# Editing a minibinder against the DENND4B MABP domain

The target is the MABP domain of mouse DENN domain-containing protein 4B (DENND4B).

Target sequence: AEPITDVAVIARALGEEVPQGYTCIQTSAGGHPLELSAGLLGGTQPVICYRRGRDKPPLVELGVLYEGKERPKLGFQVLDTTPYSHSANLAPPGPGHPRTYLMYRRAAEGAGLHALGITDLCLVLPSKGEGTPHTYCRLPRNLNPGMWGPAVYLCYKVGL

Starting binder, 77 residues: DAEEYLRRLLRRYGLEDASNEEILDQFIRVLSGDEPVSYEEYRETEEAFEYFLRERLGLEDKEEMRRFVREYRRRKR

Modelled complex:
Amino acid sequence: AEPITDVAVIARALGEEVPQGYTCIQTSAGGHPLELSAGLLGGTQPVICYRRGRDKPPLVELGVLYEGKERPKLGFQVLDTTPYSHSANLAPPGPGHPRTYLMYRRAAEGAGLHALGITDLCLVLPSKGEGTPHTYCRLPRNLNPGMWGPAVYLCYKVGL
Amino acid sequence: DAEEYLRRLLRRYGLEDASNEEILDQFIRVLSGDEPVSYEEYRETEEAFEYFLRERLGLEDKEEMRRFVREYRRRKR
């Protein structure tokens, strides 16, 4: 499958549109509706989007950063803003939740365009009985850490 | 624990005999960040409020609770 070369987050509650060439994750791996930033009082309705291509080195690793808990490892880029310059926080707003961002690492330049890379993403809802899909890895941190919405986990697949 | 948090918070705020609206207004003030509290107090407030919404207002699940609170806030304006 064609590798993933870019990820973005958009804030639908702020009217942000899908960037050209991107696919947005609108449902869970099992086809259920999703709400990130699912707090009591409402949020920005962030949506994770990605682009596939062979025009640049692929992403090779994803992570979830809880702001203030750890620093990102060397080589990771933190996705803290949307393409429209708003916050890309995935968690509900408010003082009780750490700000939560995607982070990623791209294949080193010169590693070759055939390097092992991330080929797919999905979101799973344990509350709907969804497990990690076969051949995927699940990132351990809950993208929706508050108590008001369901836990959501990001899974990704690595391949050639 | 949630019931105990609710009892203690109502006592702390002087709302033990208050109307449901007075209780809603106070908890929303904390949970919105308008009244800053520690992380520990915020967590306790969340649990107490969920219990209040379920047990005193009869709301059955968290989706219903979110819908109710958001509508309540809109109407208070």

The site is made of target loops. One carries E35 and the hydrophobic pair L40 and L41, flanked by glycines. Another alternates proline and glycine from P93 to G96, and a third presents M147 and W148. The starting binder meets them with helices 3 and 4.

Every structure and every effect on binding described here is computed, not measured. Each mutant is made from the best design so far, called the incumbent, and compared with it. Residues belong to the binder unless marked as the target's.

## 1. L57Y

Q: What does tyrosine do in place of L57 on helix 3?

A: L57Y is predicted to be neutral, so the starting design remains the incumbent. Neither side chain keeps a contact with the target, which probably leaves the added ring nothing to contribute.

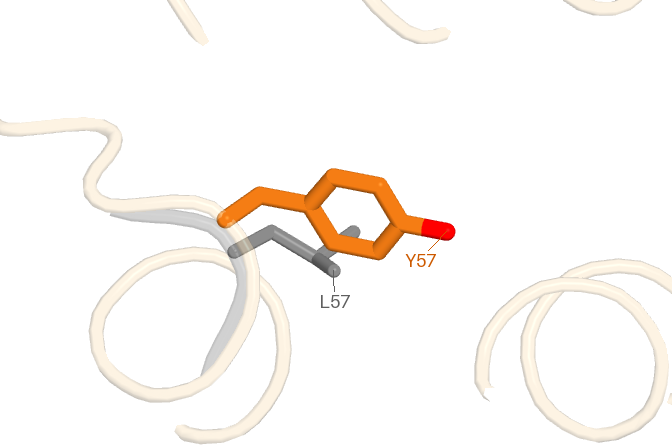
L57Y, with the old side chain gray and the new one orange; target residues are blue in close-ups, but none is near enough here. These views use one predicted model apiece and draw its polar contacts as dashes; the discussion ignores those that don't recur across predictions.

## 2. L31I

Q: How does L31I on helix 2 fare?

A: It scores slightly above the start and becomes the incumbent. Leucine only grazes target L40 and L41, whereas isoleucine rests against L41. Branching nearer the backbone may fit that hydrophobic surface a little better.

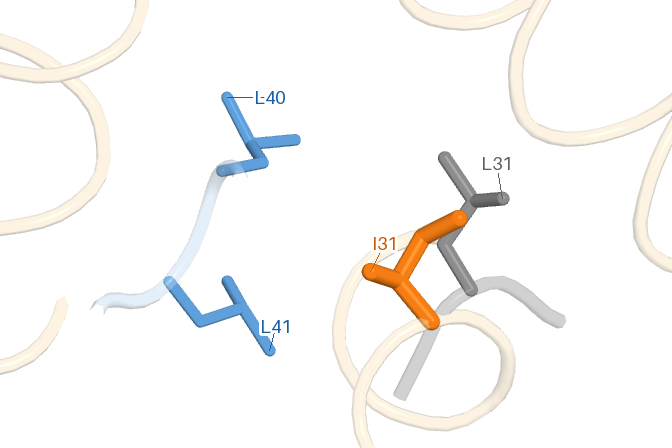
L31I beside target L40 and L41.

## 3. S38T and Y42F

Q: What follows from pairing S38T in a loop with Y42F on helix 3?

A: The mutant scores level with the incumbent and is set aside. Position 38 has no lasting target contact either way. F42 lies against target P95 and G96 as tyrosine does, suggesting that this contact depends on the ring.

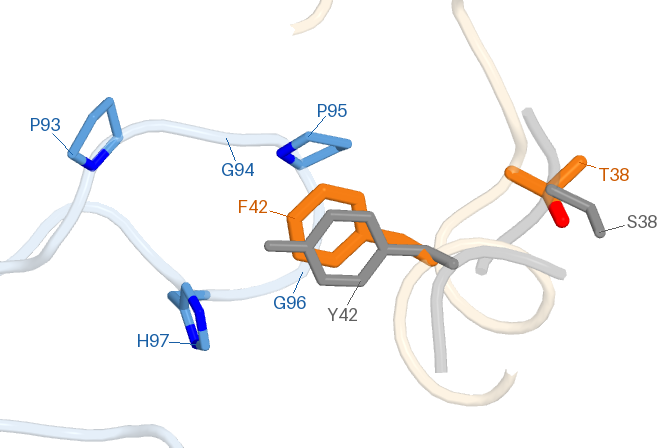
Y42F and S38T with target P93 to H97.

## 4. I28V

Q: Does shortening I28 on helix 2 to valine matter?

A: The modelled interaction gets weaker, and I28 stays. Both residues merely brush target L41. Elsewhere, K62 loses its packing on target W148 and R70 on target G42, while other contacts form. These shifts do not clearly explain the result.

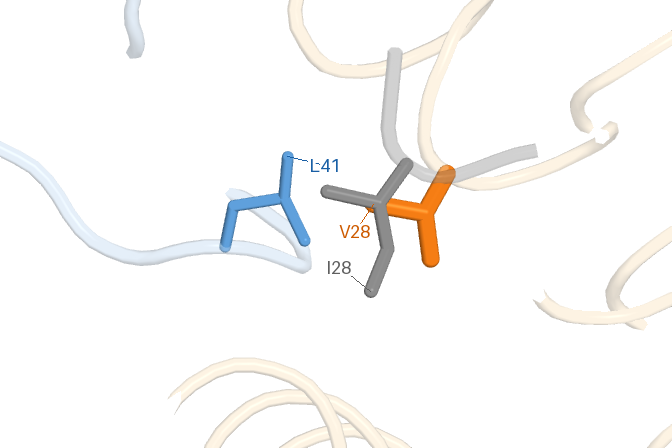
I28V near target L41.

## 5. S32A and S38T

Q: What happens when S32A on helix 2 accompanies the loop edit S38T?

A: The pair is predicted to be neutral and is not kept. Alanine, like serine, just skims target L41, and T38 finds no steady partner. Both edits seem too peripheral to change much.

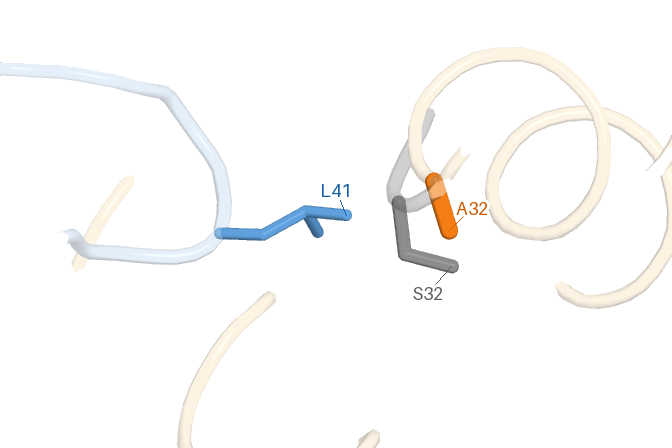
S32A near target L41.

## 6. S32A and Y42F

Q: How do S32A and Y42F, which each remove a hydroxyl, behave together?

A: The modelled interaction is about as strong as before, so the incumbent stands. A32 stays at the fringe of target L41, and F42 still covers target P95 and G96. Neither hydroxyl appears important.

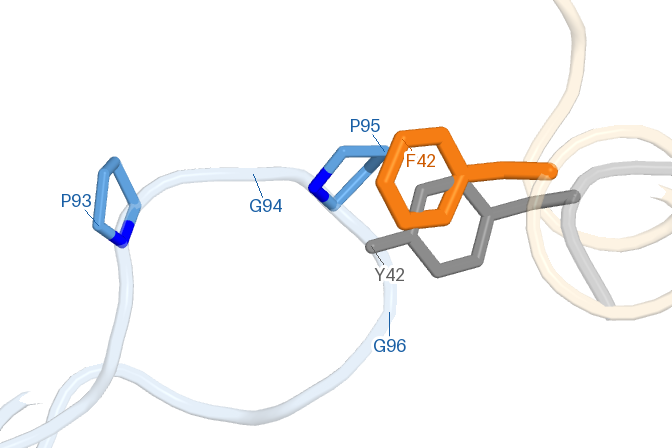
Y42F with target P93 to G96.

## 7. R43I

Q: What comes of trading charge for a hydrophobic side chain with R43I on helix 3?

A: This mutant scores about the same as the incumbent and is dropped. Neither arginine nor isoleucine steadily touches the target in this design, so the change in chemistry probably goes unused.

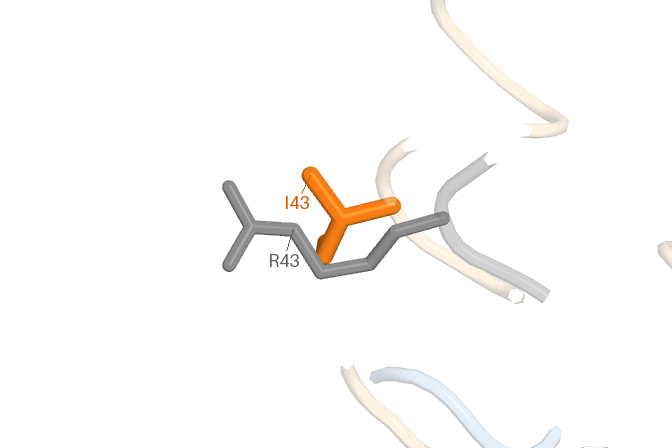
R43I, with no target residue close enough to draw.

## 8. Y42F

Q: What does Y42F do alone?

A: It is predicted to be neutral, and Y42 stays. Phenylalanine keeps the packing on target P95 and G96 and adds H97, while R70 loses its salt bridge to target E35. Tested in isolation, the hydroxyl again looks dispensable.

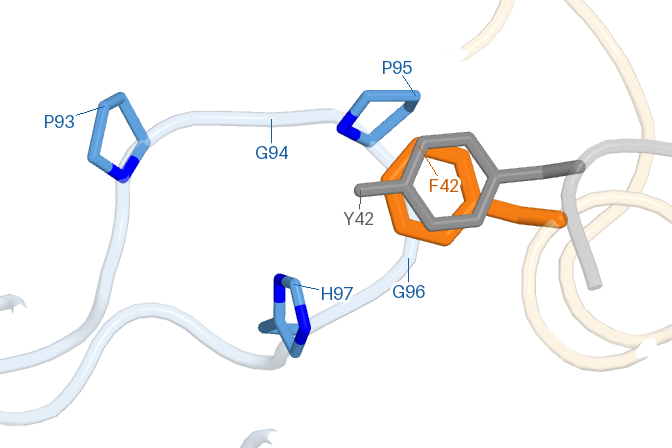
Y42F with target P93 to H97.

## 9. Y42W

Q: How does Y42W, with its larger ring system, compare?

A: The edit is predicted to stabilize the complex and is carried forward. Tyrosine covers target P95 and G96, while tryptophan spans target G94 to H97. Glycines leave their backbone accessible and proline offers a nonpolar ring, so a broad, flat indole plausibly suits this loop.

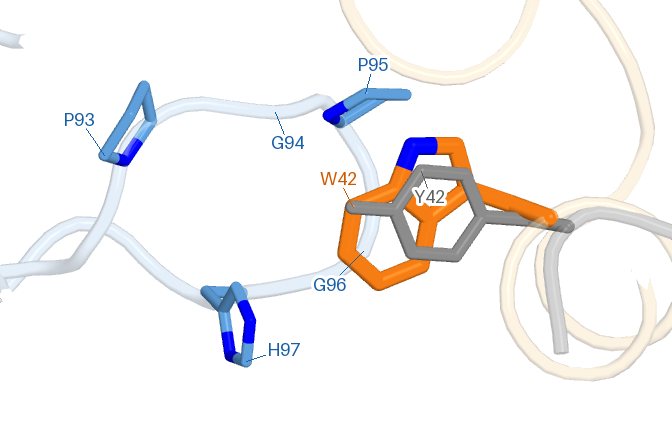
Y42W with target P93 to H97.

## 10. S32A and Y39D

Q: What is the effect of combining S32A with Y39D on helix 3?

A: The modelled interaction gets slightly stronger, and both edits enter the incumbent. Position 39 moves its contact from target G96 to P95, while A32 still only grazes target L41. L53 now packs against target W148, and R66 hydrogen-bonds to that residue's backbone, giving up its bonds to target E35 and G39. The binder may be settling differently, but neither edit alone can be credited.

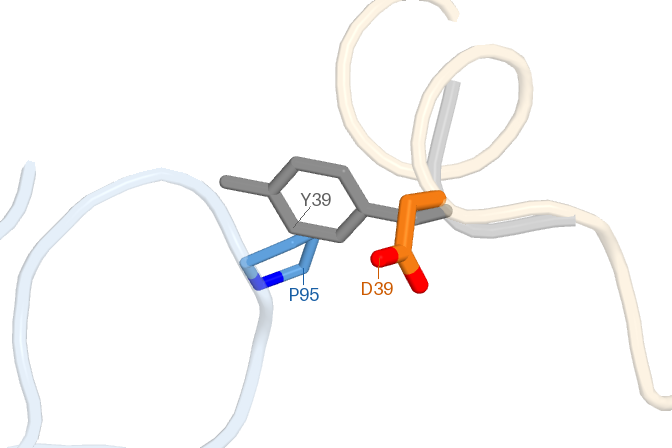
Y39D beside target P95, with the old binder laid onto the new pose.

## 11. E50A

Q: What happens when E50 on helix 3 is cut back to alanine?

A: E50A is predicted to be deleterious and is rejected. Glutamate lies against target M147 and W148, but alanine reaches only W148, and L53 loses its packing there. A charged residue can supply nonpolar surface through its methylene groups, which is probably what goes missing.

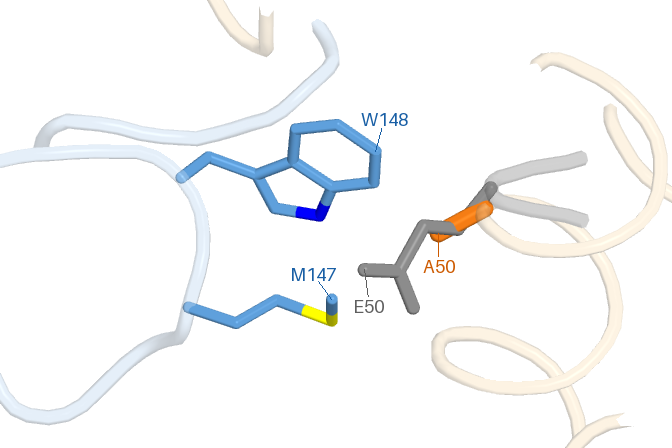
E50A beside target M147 and W148.

## 12. F49V

Q: How does the design respond to F49V on helix 3?

A: It probably scores below the incumbent, so F49 is retained. Phenylalanine presses on target L40, whereas valine scarcely reaches target L40 or W148. The smaller side chain may leave this hydrophobic patch underfilled.

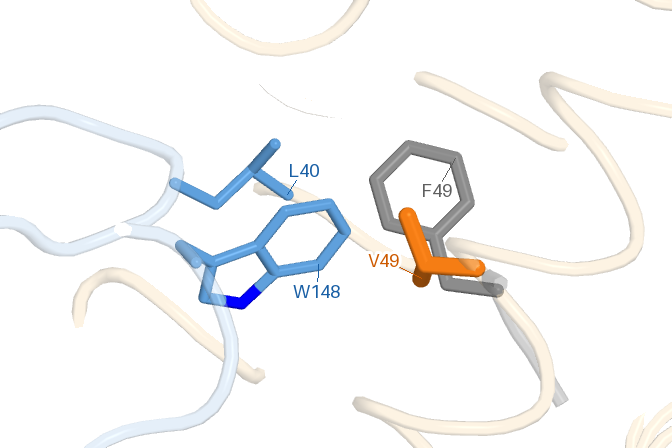
F49V with target L40 and W148.

## 13. D39E and R70V

Q: What do D39E on helix 3 and R70V on helix 4 do together?

A: They score far below the incumbent and are discarded. The mutant cannot be placed reliably on the target, so its contacts are unknown. In the incumbent, D39 touches target P95, while R70 forms a salt bridge with target E35, hydrogen-bonds to the backbone of target G39 and L40, and leans on target L41. Valine's side chain can make none of those polar bonds, so R70V is the likelier cause, though it is not isolated.

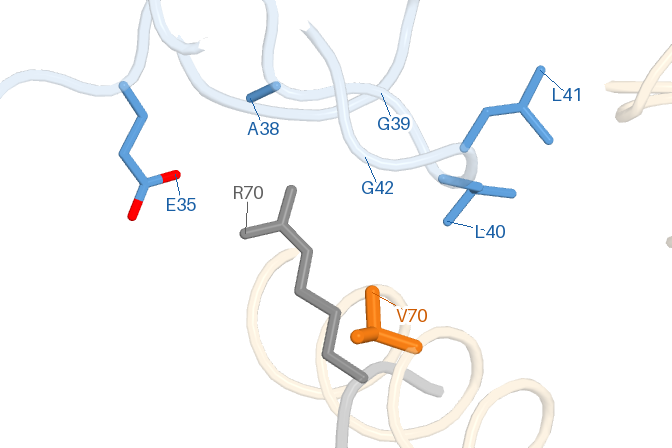
R70V with target E35 and A38 to G42.

## 14. W42Y and R43E

Q: What if W42Y restores tyrosine while R43E reverses the neighboring charge?

A: The predicted effect is neutral, and the incumbent keeps W42 and R43. Tyrosine holds target P95 but loses G94, E43 only brushes target G96, and F49 gains contact with target W148. Either R43E offsets the smaller ring, or tryptophan's advantage depends on its surroundings.

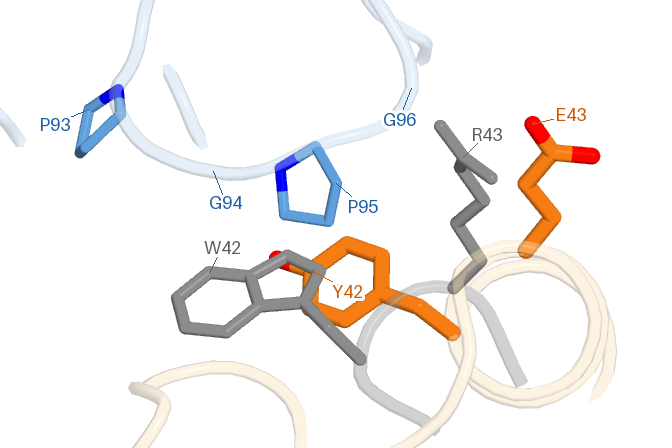
W42Y and R43E with target P93 to G96.

## 15. L53M

Q: How does methionine compare with L53 on helix 3?

A: L53M is predicted to destabilize the complex, so leucine stays. Both residues sit against target W148. R66 and R70 lose hydrogen bonds to the target backbone, but the same losses occur in neutral mutants, so contacts leave the result unexplained. Methionine's greater flexibility may play a part.

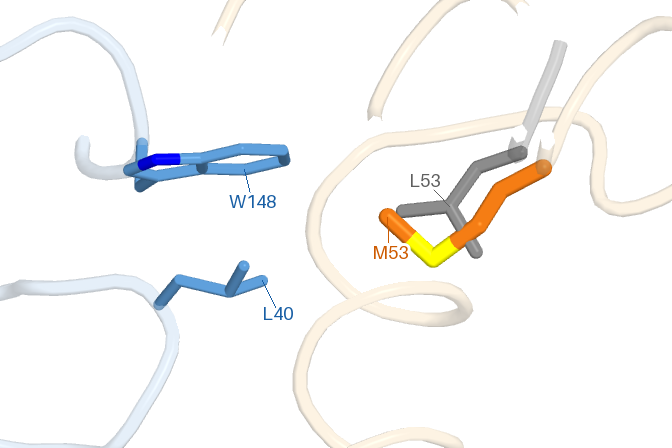
L53M with target L40 and W148.

## 16. R43I and K62P

Q: What results from R43I together with K62P on helix 4?

A: The pair is predicted to be beneficial and gives a new incumbent. I43 packs against target P95 and G96, which arginine only skims. P62 keeps contact with target W148 but gives up lysine's hydrogen bond to the backbone of target M147.

Added nonpolar packing may help, and proline may stiffen the start of its helix. R43I alone is neutral in mutant 7, but its neighbors differ there, so the credit cannot be divided.

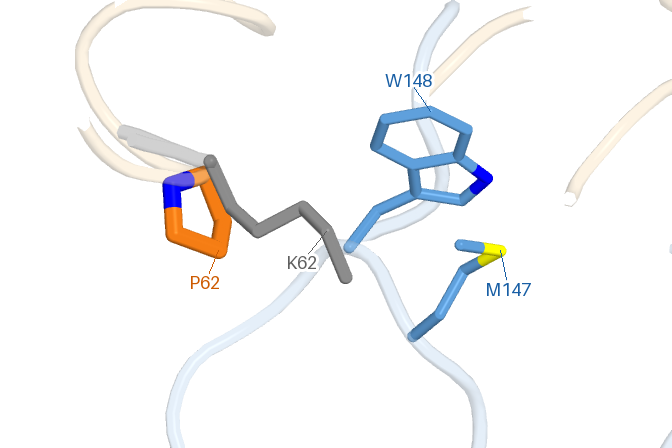
K62P beside target M147 and W148.

## 17. S38T and D39P

Q: How do S38T and D39P fare where the loop enters helix 3?

A: The modelled interaction gets weaker, and neither edit is kept. P39 touches target P95 as aspartate does, and T38 grazes it. Contact with target G96 passes from I43 to W42. Aspartate can accept hydrogen bonds from a helix's first turn, so its loss might alter the local shape, but the contacts do not establish a cause.

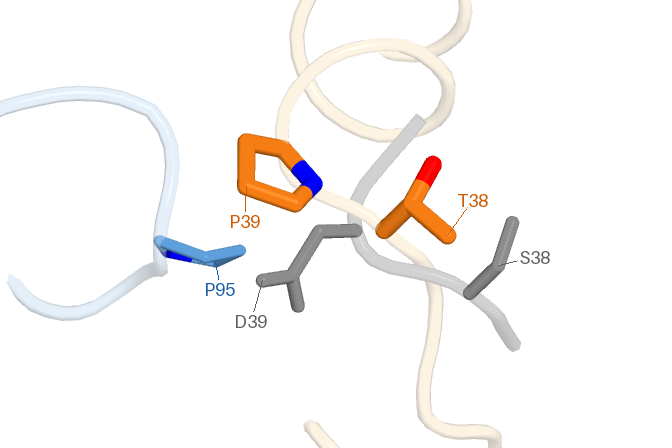
D39P and S38T near target P95.

## 18. E47R

Q: What does the charge reversal E47R on helix 3 do?

A: It scores slightly above the incumbent and is adopted. Both side chains make only glancing contact with target M147, so packing does not explain the gain. A better charge balance near the binder's own E46 and E50 is one possibility.

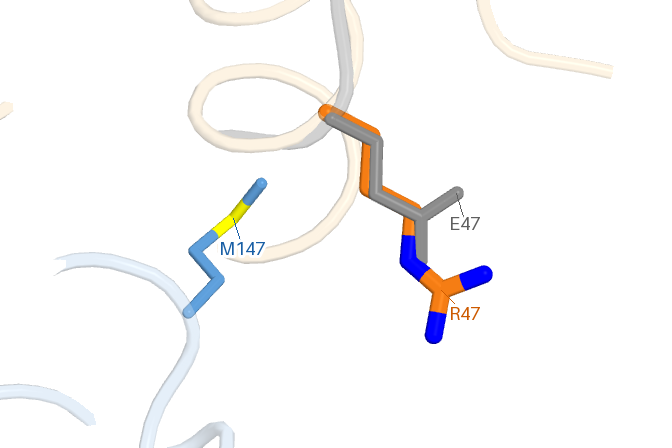
E47R near target M147.

## 19. P62G and R70Q

Q: What happens with P62G and R70Q, both on helix 4?

A: The modelled interaction is essentially unchanged, and the incumbent stands. G62 hardly reaches target W148. Q70 keeps the hydrogen bond to the backbone of target L40 and the packing on target L41, but loses the bonds to target E35 and G39. R66 takes up a salt bridge with target E35, which may compensate. Unlike valine, glutamine seems long and polar enough to do part of arginine's job.

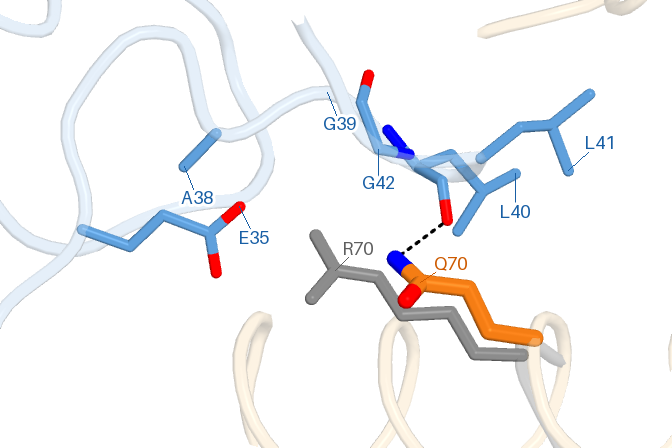
R70Q with target E35 and A38 to G42.

## The final design

Mutant 18 is the best overall and scores far above the start, with a confidently predicted interface. It carries L31I, S32A, Y39D, Y42W, R43I, E47R and K62P.

Final sequence: DAEEYLRRLLRRYGLEDASNEEILDQFIRVIAGDEPVSDEEWIETERAFEYFLRERLGLEDPEEMRRFVREYRRRKR

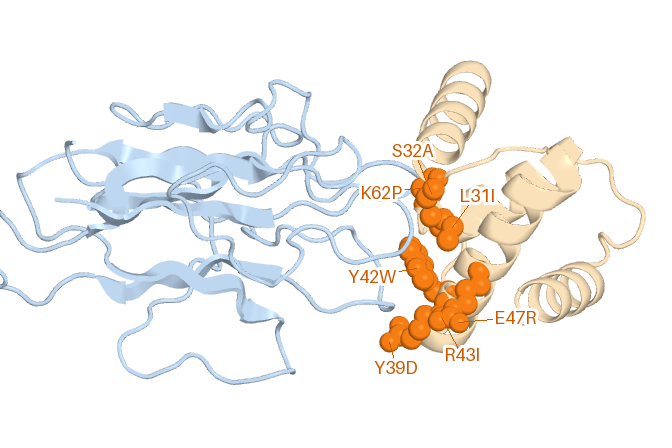
The final complex, with the target pale blue, the binder pale orange and side chains that differ from the start as orange spheres.

## What this target wants from a binder

Around target M147 and W148, the predictions favor close side-chain packing. E46, E50, L53, P62, M65 and R66 surround the tryptophan, and E46 and R66 also hydrogen-bond to it. Position 50 does better with glutamate's reach than with alanine, and position 53 with leucine than with methionine.

At target L40 and L41, they favor hydrophobic cover, supplied by I31, F49 and V69 and bordered by R73. Position 70 appears to need a long, polar side chain that reaches the target backbone, with an arginine there or at 66 to pair with target E35. E63 adds a salt bridge to target K128, though its value is untested.

On the target's proline- and glycine-rich loop, they favor an aromatic ring at 42, with tryptophan preferred when tested alone, flanked in the best design by D39 and a nonpolar I43.

The predictions argue against shrinking I28 and probably F49, against S38T with D39P, and most strongly against R70V with D39E.